The most distinctive residue at this site is the tryptophan just ahead of the two active-site cysteines. It belongs to the target, a thioredoxin from Eubacteriales, and the binder was an 86-residue miniprotein. All the structures below were modeled, so every binding outcome is a prediction rather than a measurement.

Target sequence: MAIFNVNMDNFDSEVLNTATPVVIDFWAPWCGYCRGIAPTVDQIADAYEGKIRVGKLNIDDSMPLAERYQISTIPTLLFFRDGAVGQPLVNPPSRGAIEEWLGANGVTLD

Starting binder: GKHPEEEASKEFDGIKVRVVFKGGWLFVRVESPRFLSQEDIKRLAELIKELAEDKEITAEEVAERVVEFLKKSDPSFKEIYFFFRR

Edits always refer to the binder. Each mutant was built from the working design, meaning the best one so far, and compared with it. The starting binder had no reliable placement on the target.

Carrying F35M in a loop, I41A in helix 1 and F84Y in strand 4, the modeled complex appeared less stable than the starting one. Neither binder docked convincingly, so contacts could not explain the difference.

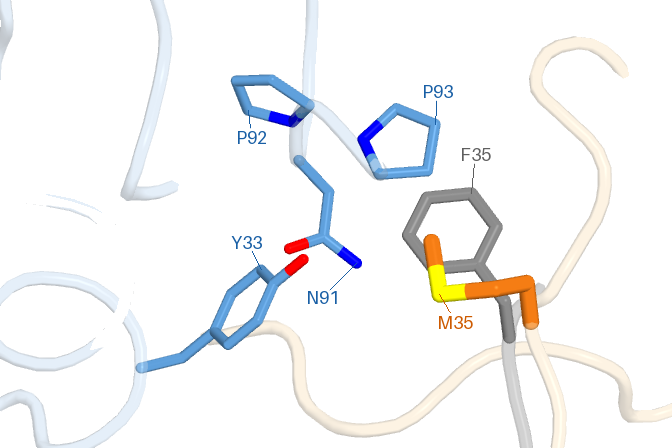
F35M near target Tyr33, Asn91, Pro92 and Pro93, with the old side chain gray, the new one orange and target residues blue. Throughout, dashed lines are the polar contacts of just the one model drawn; the text counts only contacts that most of the models share.

The model suggested that the loop edit E79N, with I80F and F83H in strand 4, hindered recognition of the target. This mutant removed a charge and rearranged the strand's hydrophobic surface, but again gave no dependable complex to interpret.

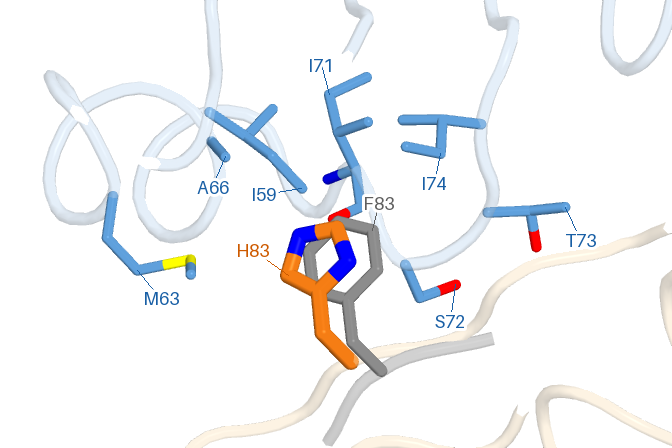
F83H with target Ile59, Met63, Ala66 and Ile71 through Ile74.

For the binder carrying E79D, I80L and F82V in the same stretch, association was predicted to be disfavored. Each edit kept the chemical class while changing size or shape, and the binding mode remained unresolved.

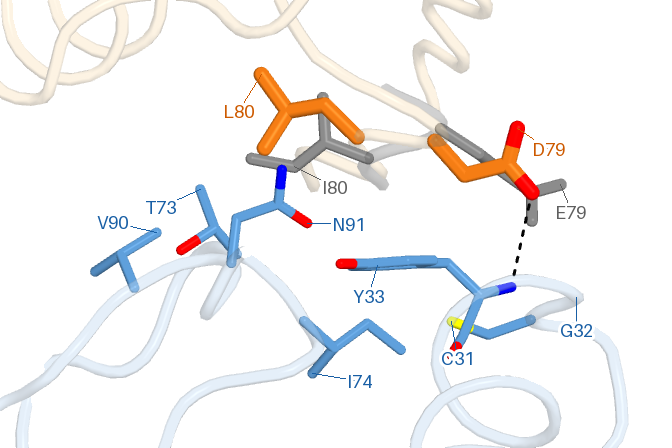
E79D and I80L with target Cys31 through Tyr33, Thr73, Ile74, Val90 and Asn91.

The S32G, F77M, Y81W mutant was predicted to be a stronger binder than the start, and became the working design. A defined interface now emerged. In strand 4, binder Trp81 lay against target Trp30, Cys31 and Ile74, and formed a backbone hydrogen bond with Ile74. Its broad indole plausibly covered this nonpolar patch better than tyrosine could. The binder's loop residues Gly32 and Met77 made no lasting contact, but may have helped by changing loop shape.

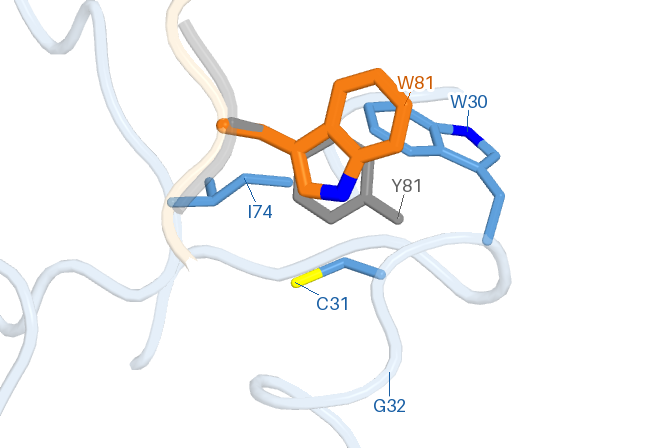
Y81W with target Trp30, Cys31, Gly32 and Ile74.

Carrying E79R, F82L and R85K, the predicted complex appeared far less stable than the working design's and lost its defined placement. Binder Glu79 had hydrogen-bonded to the backbone of target Gly32 and Tyr33. These lie at the start of a helix, where free NH groups generally suit a carboxylate much better than arginine. In strand 4, binder Phe82 had rested on target Thr73 and binder Arg85 had paired with target Glu67, so any of the edits could have contributed.

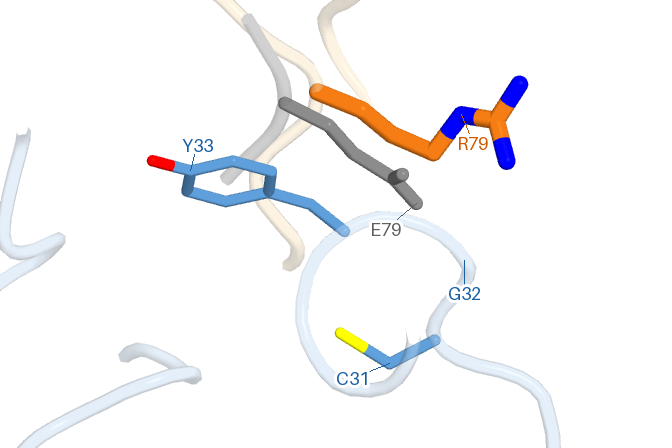
E79R with target Cys31, Gly32 and Tyr33.

The model suggested that F27H, I80L and F83W severely hindered recognition, leaving no credible docking. Binder Phe27, in strand 3, had touched target Trp30, while binder Ile80 had met target Thr73 and Asn91. Binder Phe83 had nestled among target Ile59, Met63, Ala66 and Ile71 through Ile74, with a backbone hydrogen bond to Ser72. Tryptophan may have been too bulky there, though the more polar histidine beside target Trp30 was also a suspect.

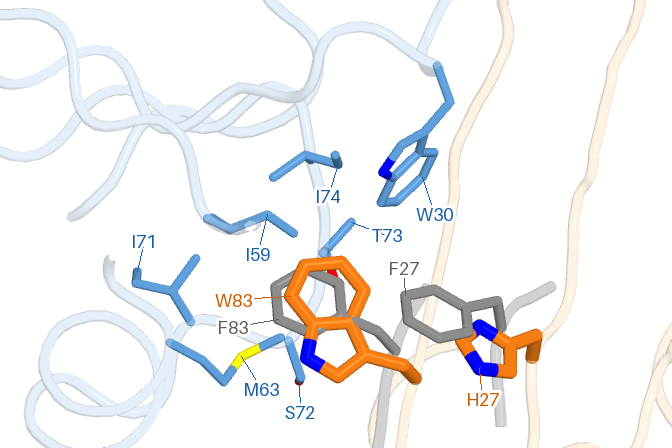
F83W and F27H with target Trp30, Ile59, Met63 and Ile71 through Ile74.

For the binder carrying the loop edits L36A and K78Y, predicted association was strongly favored, and both were kept. Binder position 78 leaned on target Tyr33 before and after, while position 36 never held a contact. An aromatic ring may be a better partner for tyrosine than a flexible lysine, but the contacts alone did not explain so large a gain.

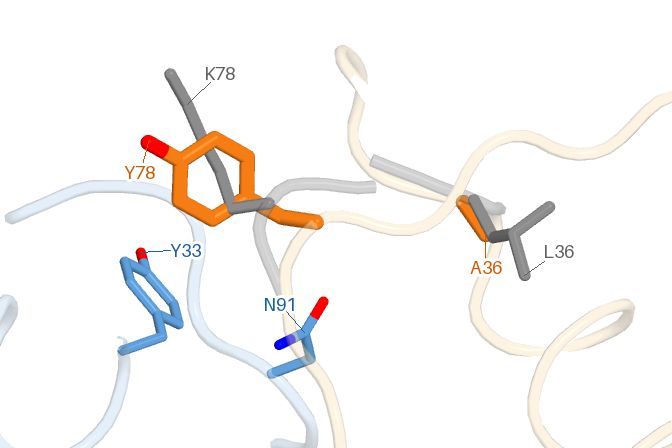
K78Y and L36A with target Tyr33 and Asn91.

The I41K, Y78G mutant was predicted to be a much weaker binder. In helix 1, binder Ile41 had touched target Val90, and the lysine reached both Val90 and Asn91 and hydrogen-bonded to their backbone. Binder Gly78, meanwhile, lost the contact with target Tyr33. The new hydrogen bonds may have been poor compensation for the missing ring, particularly since lysine is costly to strip of water.

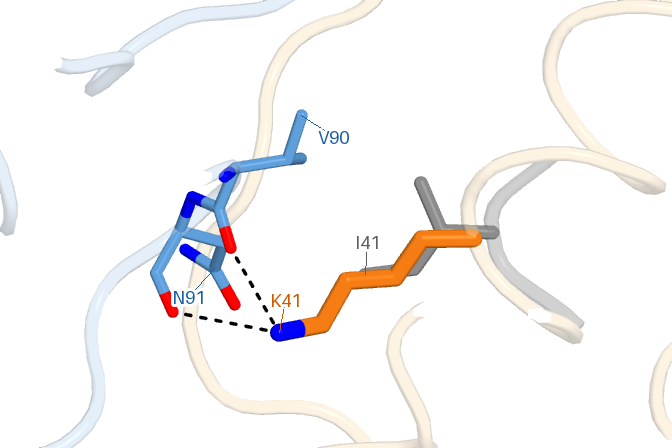
I41K with target Val90 and Asn91.

Carrying F27M, I41V and R85A, the modeled complex appeared far less stable, with no clear binding mode. The binder gave up a ring against target Trp30, shortened the side chain touching target Val90, and lost the charge that had paired with target Glu67. The damage could have been spread across all these sites.

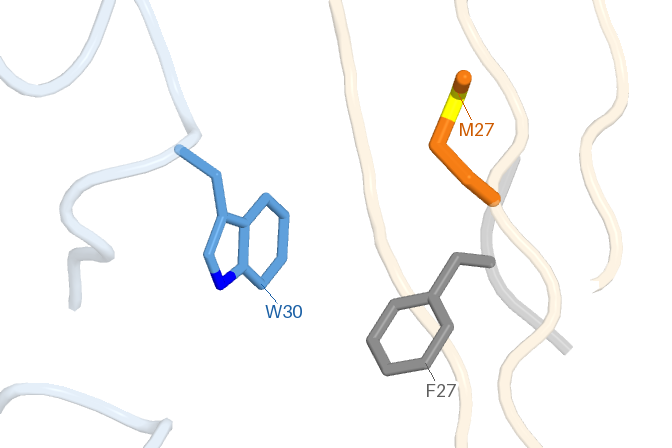
F27M beside target Trp30, with the mutant laid onto the earlier design's pose.

The model suggested that F27E, F35R and Y78G greatly hindered recognition, and the docking again became uncertain. On the target, binder Phe27 had covered Trp30, Phe35 had met Tyr33, Asn91 and Pro93, and Tyr78 had met Tyr33. Replacing those rings with charges and a glycine probably removed too much nonpolar packing.

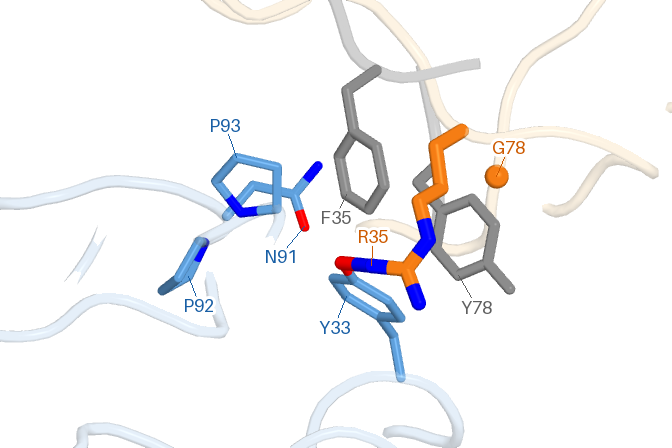
F35R and Y78G with target Tyr33, Asn91, Pro92 and Pro93.

For the binder carrying Q38L, F82Y and F84T, predicted association was strongly disfavored. In helix 1, binder Gln38 had hydrogen-bonded to the backbone of target Val90, whereas leucine could only rest against that residue. Binder Tyr82 kept the contact with target Thr73, but Thr84 lost the one Phe84 had made with target Ser72. The lost hydrogen bond and the smaller side chain were both plausible causes.

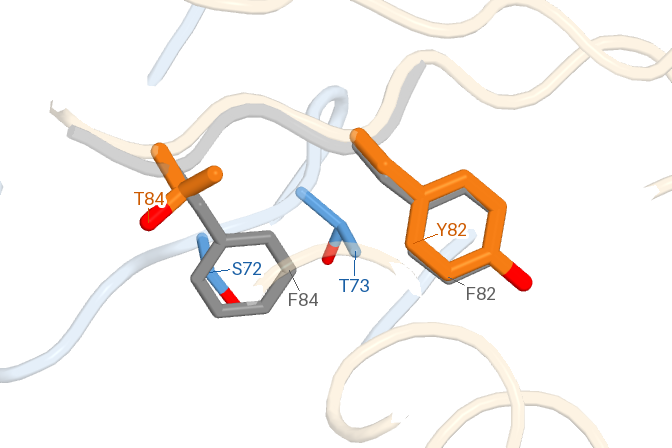
F82Y and F84T with target Ser72 and Thr73.

The F35P, K55L, M77F mutant, with all its edits in loops, was predicted to be much weaker. Binder Pro35 kept none of the phenylalanine's contacts with target Tyr33, Asn91 and Pro93, and positions 55 and 77 had no steady partner before or after. Elsewhere, binder Arg65 gained a hydrogen bond to target Ser72, but binder Gln38 and Glu79 lost theirs to target Val90 and Asn91, and binder Phe84 left Ser72. That pattern suggested the whole binder had shifted.

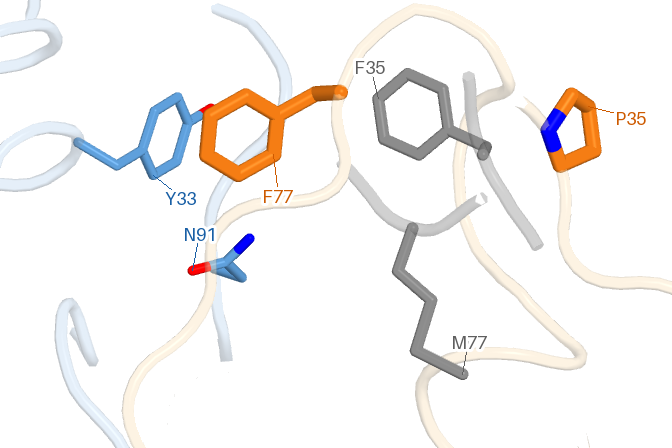
F35P and M77F with target Tyr33 and Asn91, with the old binder laid onto the new pose.

Carrying F35P alone, the predicted complex appeared more stable, and this mutant became the working design. Binder Pro35 touched only target Pro93, but binder Tyr78 now reached Pro93 too, and binder Ile41 reached target Asn91. Binder Phe83 lost its contact with target Ala66. The compact, rigid proline may have let its neighbors settle closer. The previous loss therefore seemed to come from K55L, M77F or their combination with the proline.

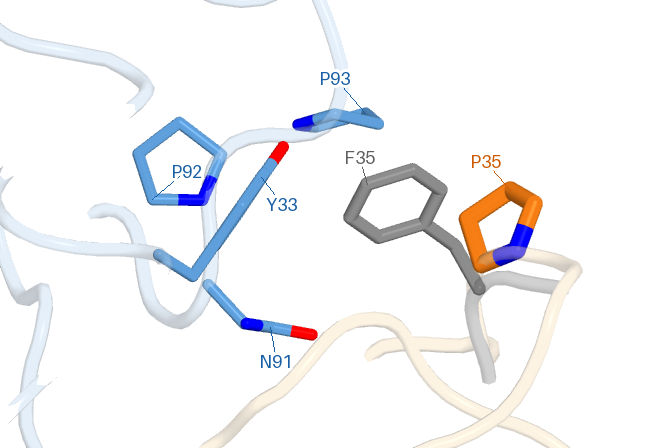
F35P with target Tyr33, Asn91, Pro92 and Pro93.

The model suggested that I80T, F82N and R85S, all in strand 4, badly hindered recognition, with no trustworthy placement left. The old side chains had packed against target Thr73 and Asn91 and supplied the salt bridge to target Glu67. Smaller polar replacements removed both nonpolar surface and charge, and asparagine is also a poor strand former.

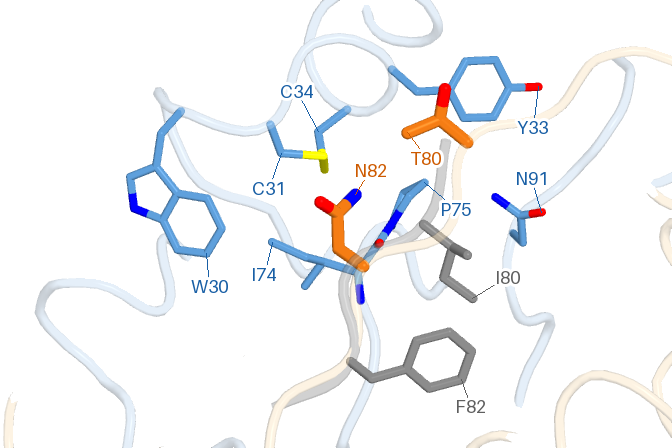
F82N and I80T with target Trp30, Cys31, Tyr33, Cys34, Ile74, Pro75 and Asn91, with the mutant laid onto the earlier design's pose.

For the binder carrying Q38F, I41V and I80R, predicted association was heavily disfavored, and no firm docking remained. Binder Phe38 could not supply glutamine's side-chain hydrogen bond to target Val90, and binder Val41 offered less reach toward Val90 and Asn91. Binder Arg80 put a long, charged side chain where isoleucine had met target Thr73 and Asn91. Together, these edits probably disrupted that side of the interface.

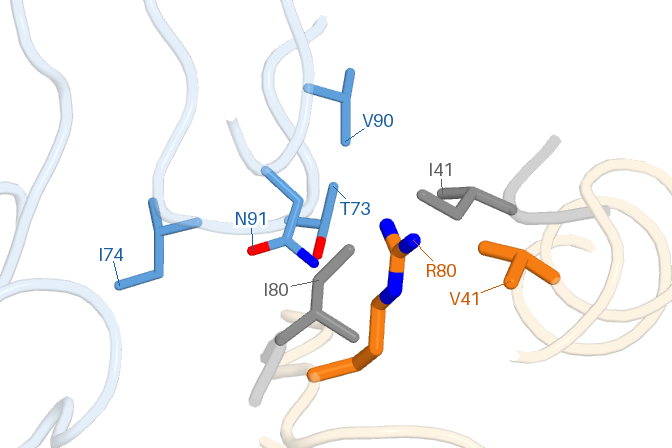
I80R and I41V with target Thr73, Ile74, Val90 and Asn91.

The I80T single mutant was predicted to be neither stronger nor weaker, so the working design kept isoleucine. Binder Thr80 still touched target Thr73 and traded packing on target Asn91 for a hydrogen bond, while binder Gln38 gained packing on target Val90. Threonine shares isoleucine's beta branching, and the trade seemed about even. This pointed to F82N or R85S as the likelier trouble in the earlier mutant containing I80T.

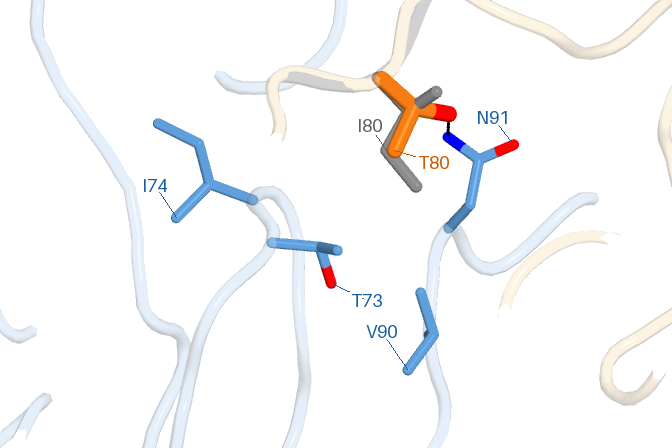
I80T with target Thr73, Ile74, Val90 and Asn91.

Carrying R18K, F27W and P75A, the modeled complex appeared more stable, and all three edits were kept. Binder Phe27 had touched only target Trp30, whereas Trp27 also reached target Ile59 and Met63. The larger ring spanning these nonpolar residues was the likeliest explanation. Binder positions 18, in strand 2, and 75, in a loop, made no regular contact before or after, though indirect effects could not be excluded.

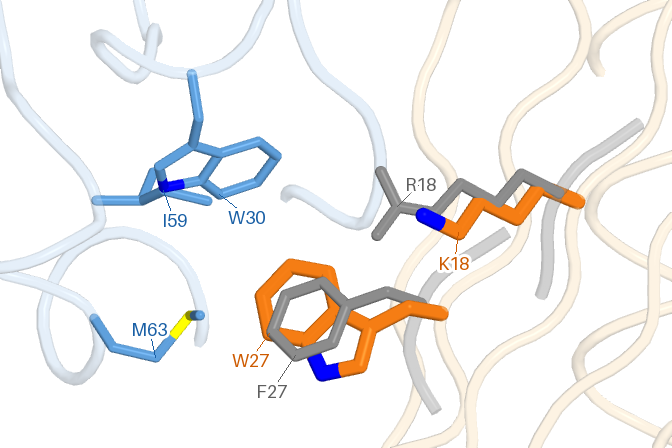
F27W and R18K with target Trp30, Ile59 and Met63.

The model suggested that M77R, F82Y and R85Y sharply hindered recognition, and the binding mode was no longer clear. Binder Met77 had only grazed target Asn91, and Phe82 had rested on target Thr73. Binder Tyr85 could not replace the salt bridge to target Glu67, a plausible cause that this mutant did not isolate.

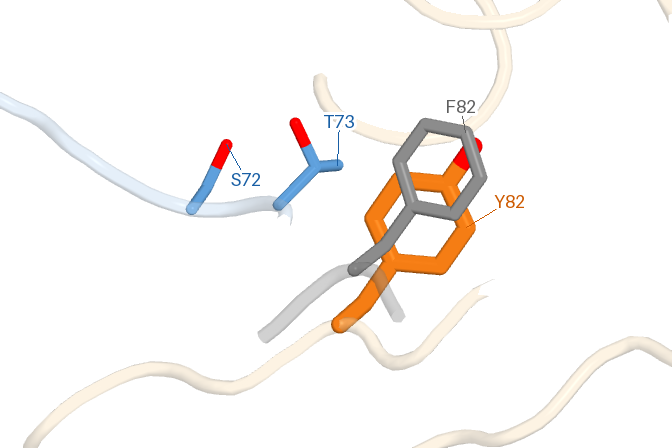
F82Y with target Ser72 and Thr73.

The best design overall carried R18K, F27W, S32G, F35P, L36A, P75A, F77M, K78Y and Y81W. It was predicted to bind far better than the start, through a confidently modeled interface.

Final binder: GKHPEEEASKEFDGIKVKVVFKGGWLWVRVEGPRPASQEDIKRLAELIKELAEDKEITAEEVAERVVEFLKKSDASMYEIWFFFRR

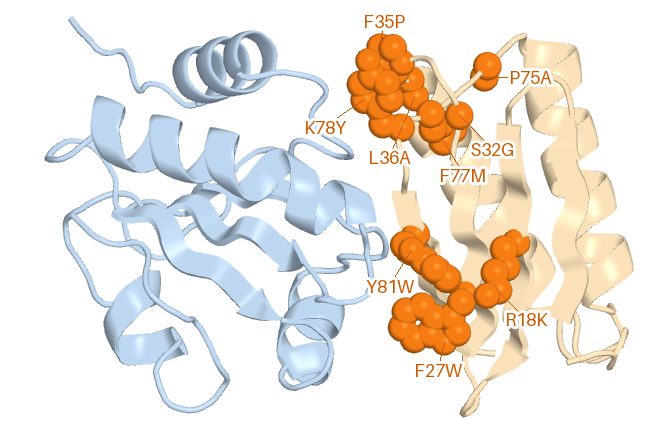
The whole final complex, with the target pale blue, the binder pale orange and side chains that differ from the start as orange spheres.

For this target, the predictions favored an edge strand lined with aromatics. Binder Trp81 and Phe83 paired through their backbones with target Ile74 and Ser72. The tryptophan covered target Trp30 and Cys31, and the phenylalanine sat among target Ile59, Met63 and Ile71. From the neighboring strand, binder Trp27 extended that coverage and Trp25 met target Met63 and Glu67, while binder Phe82 and Phe84 rested on target Thr73 and Ser72.

Around that core, the favored binder had Glu79 facing the backbone of target Gly32 and Tyr33, Arg85 paired with target Glu67, and Gln38 hydrogen-bonded to target Val90. It also placed Tyr78 against target Tyr33 and Pro93, a compact Pro35 beside Pro93, and Ile41 against target Val90 and Asn91. Binder position 80 accepted either isoleucine or threonine.

The predictions argued against stripping the rings from binder positions 27, 78 and 84, changing Phe82 or Phe83, or giving up the polar side chains at 38, 79 and 85. Those warnings all came from mutants with several edits, so they are less certain for any single position than the results for F35P and I80T, which were tested alone.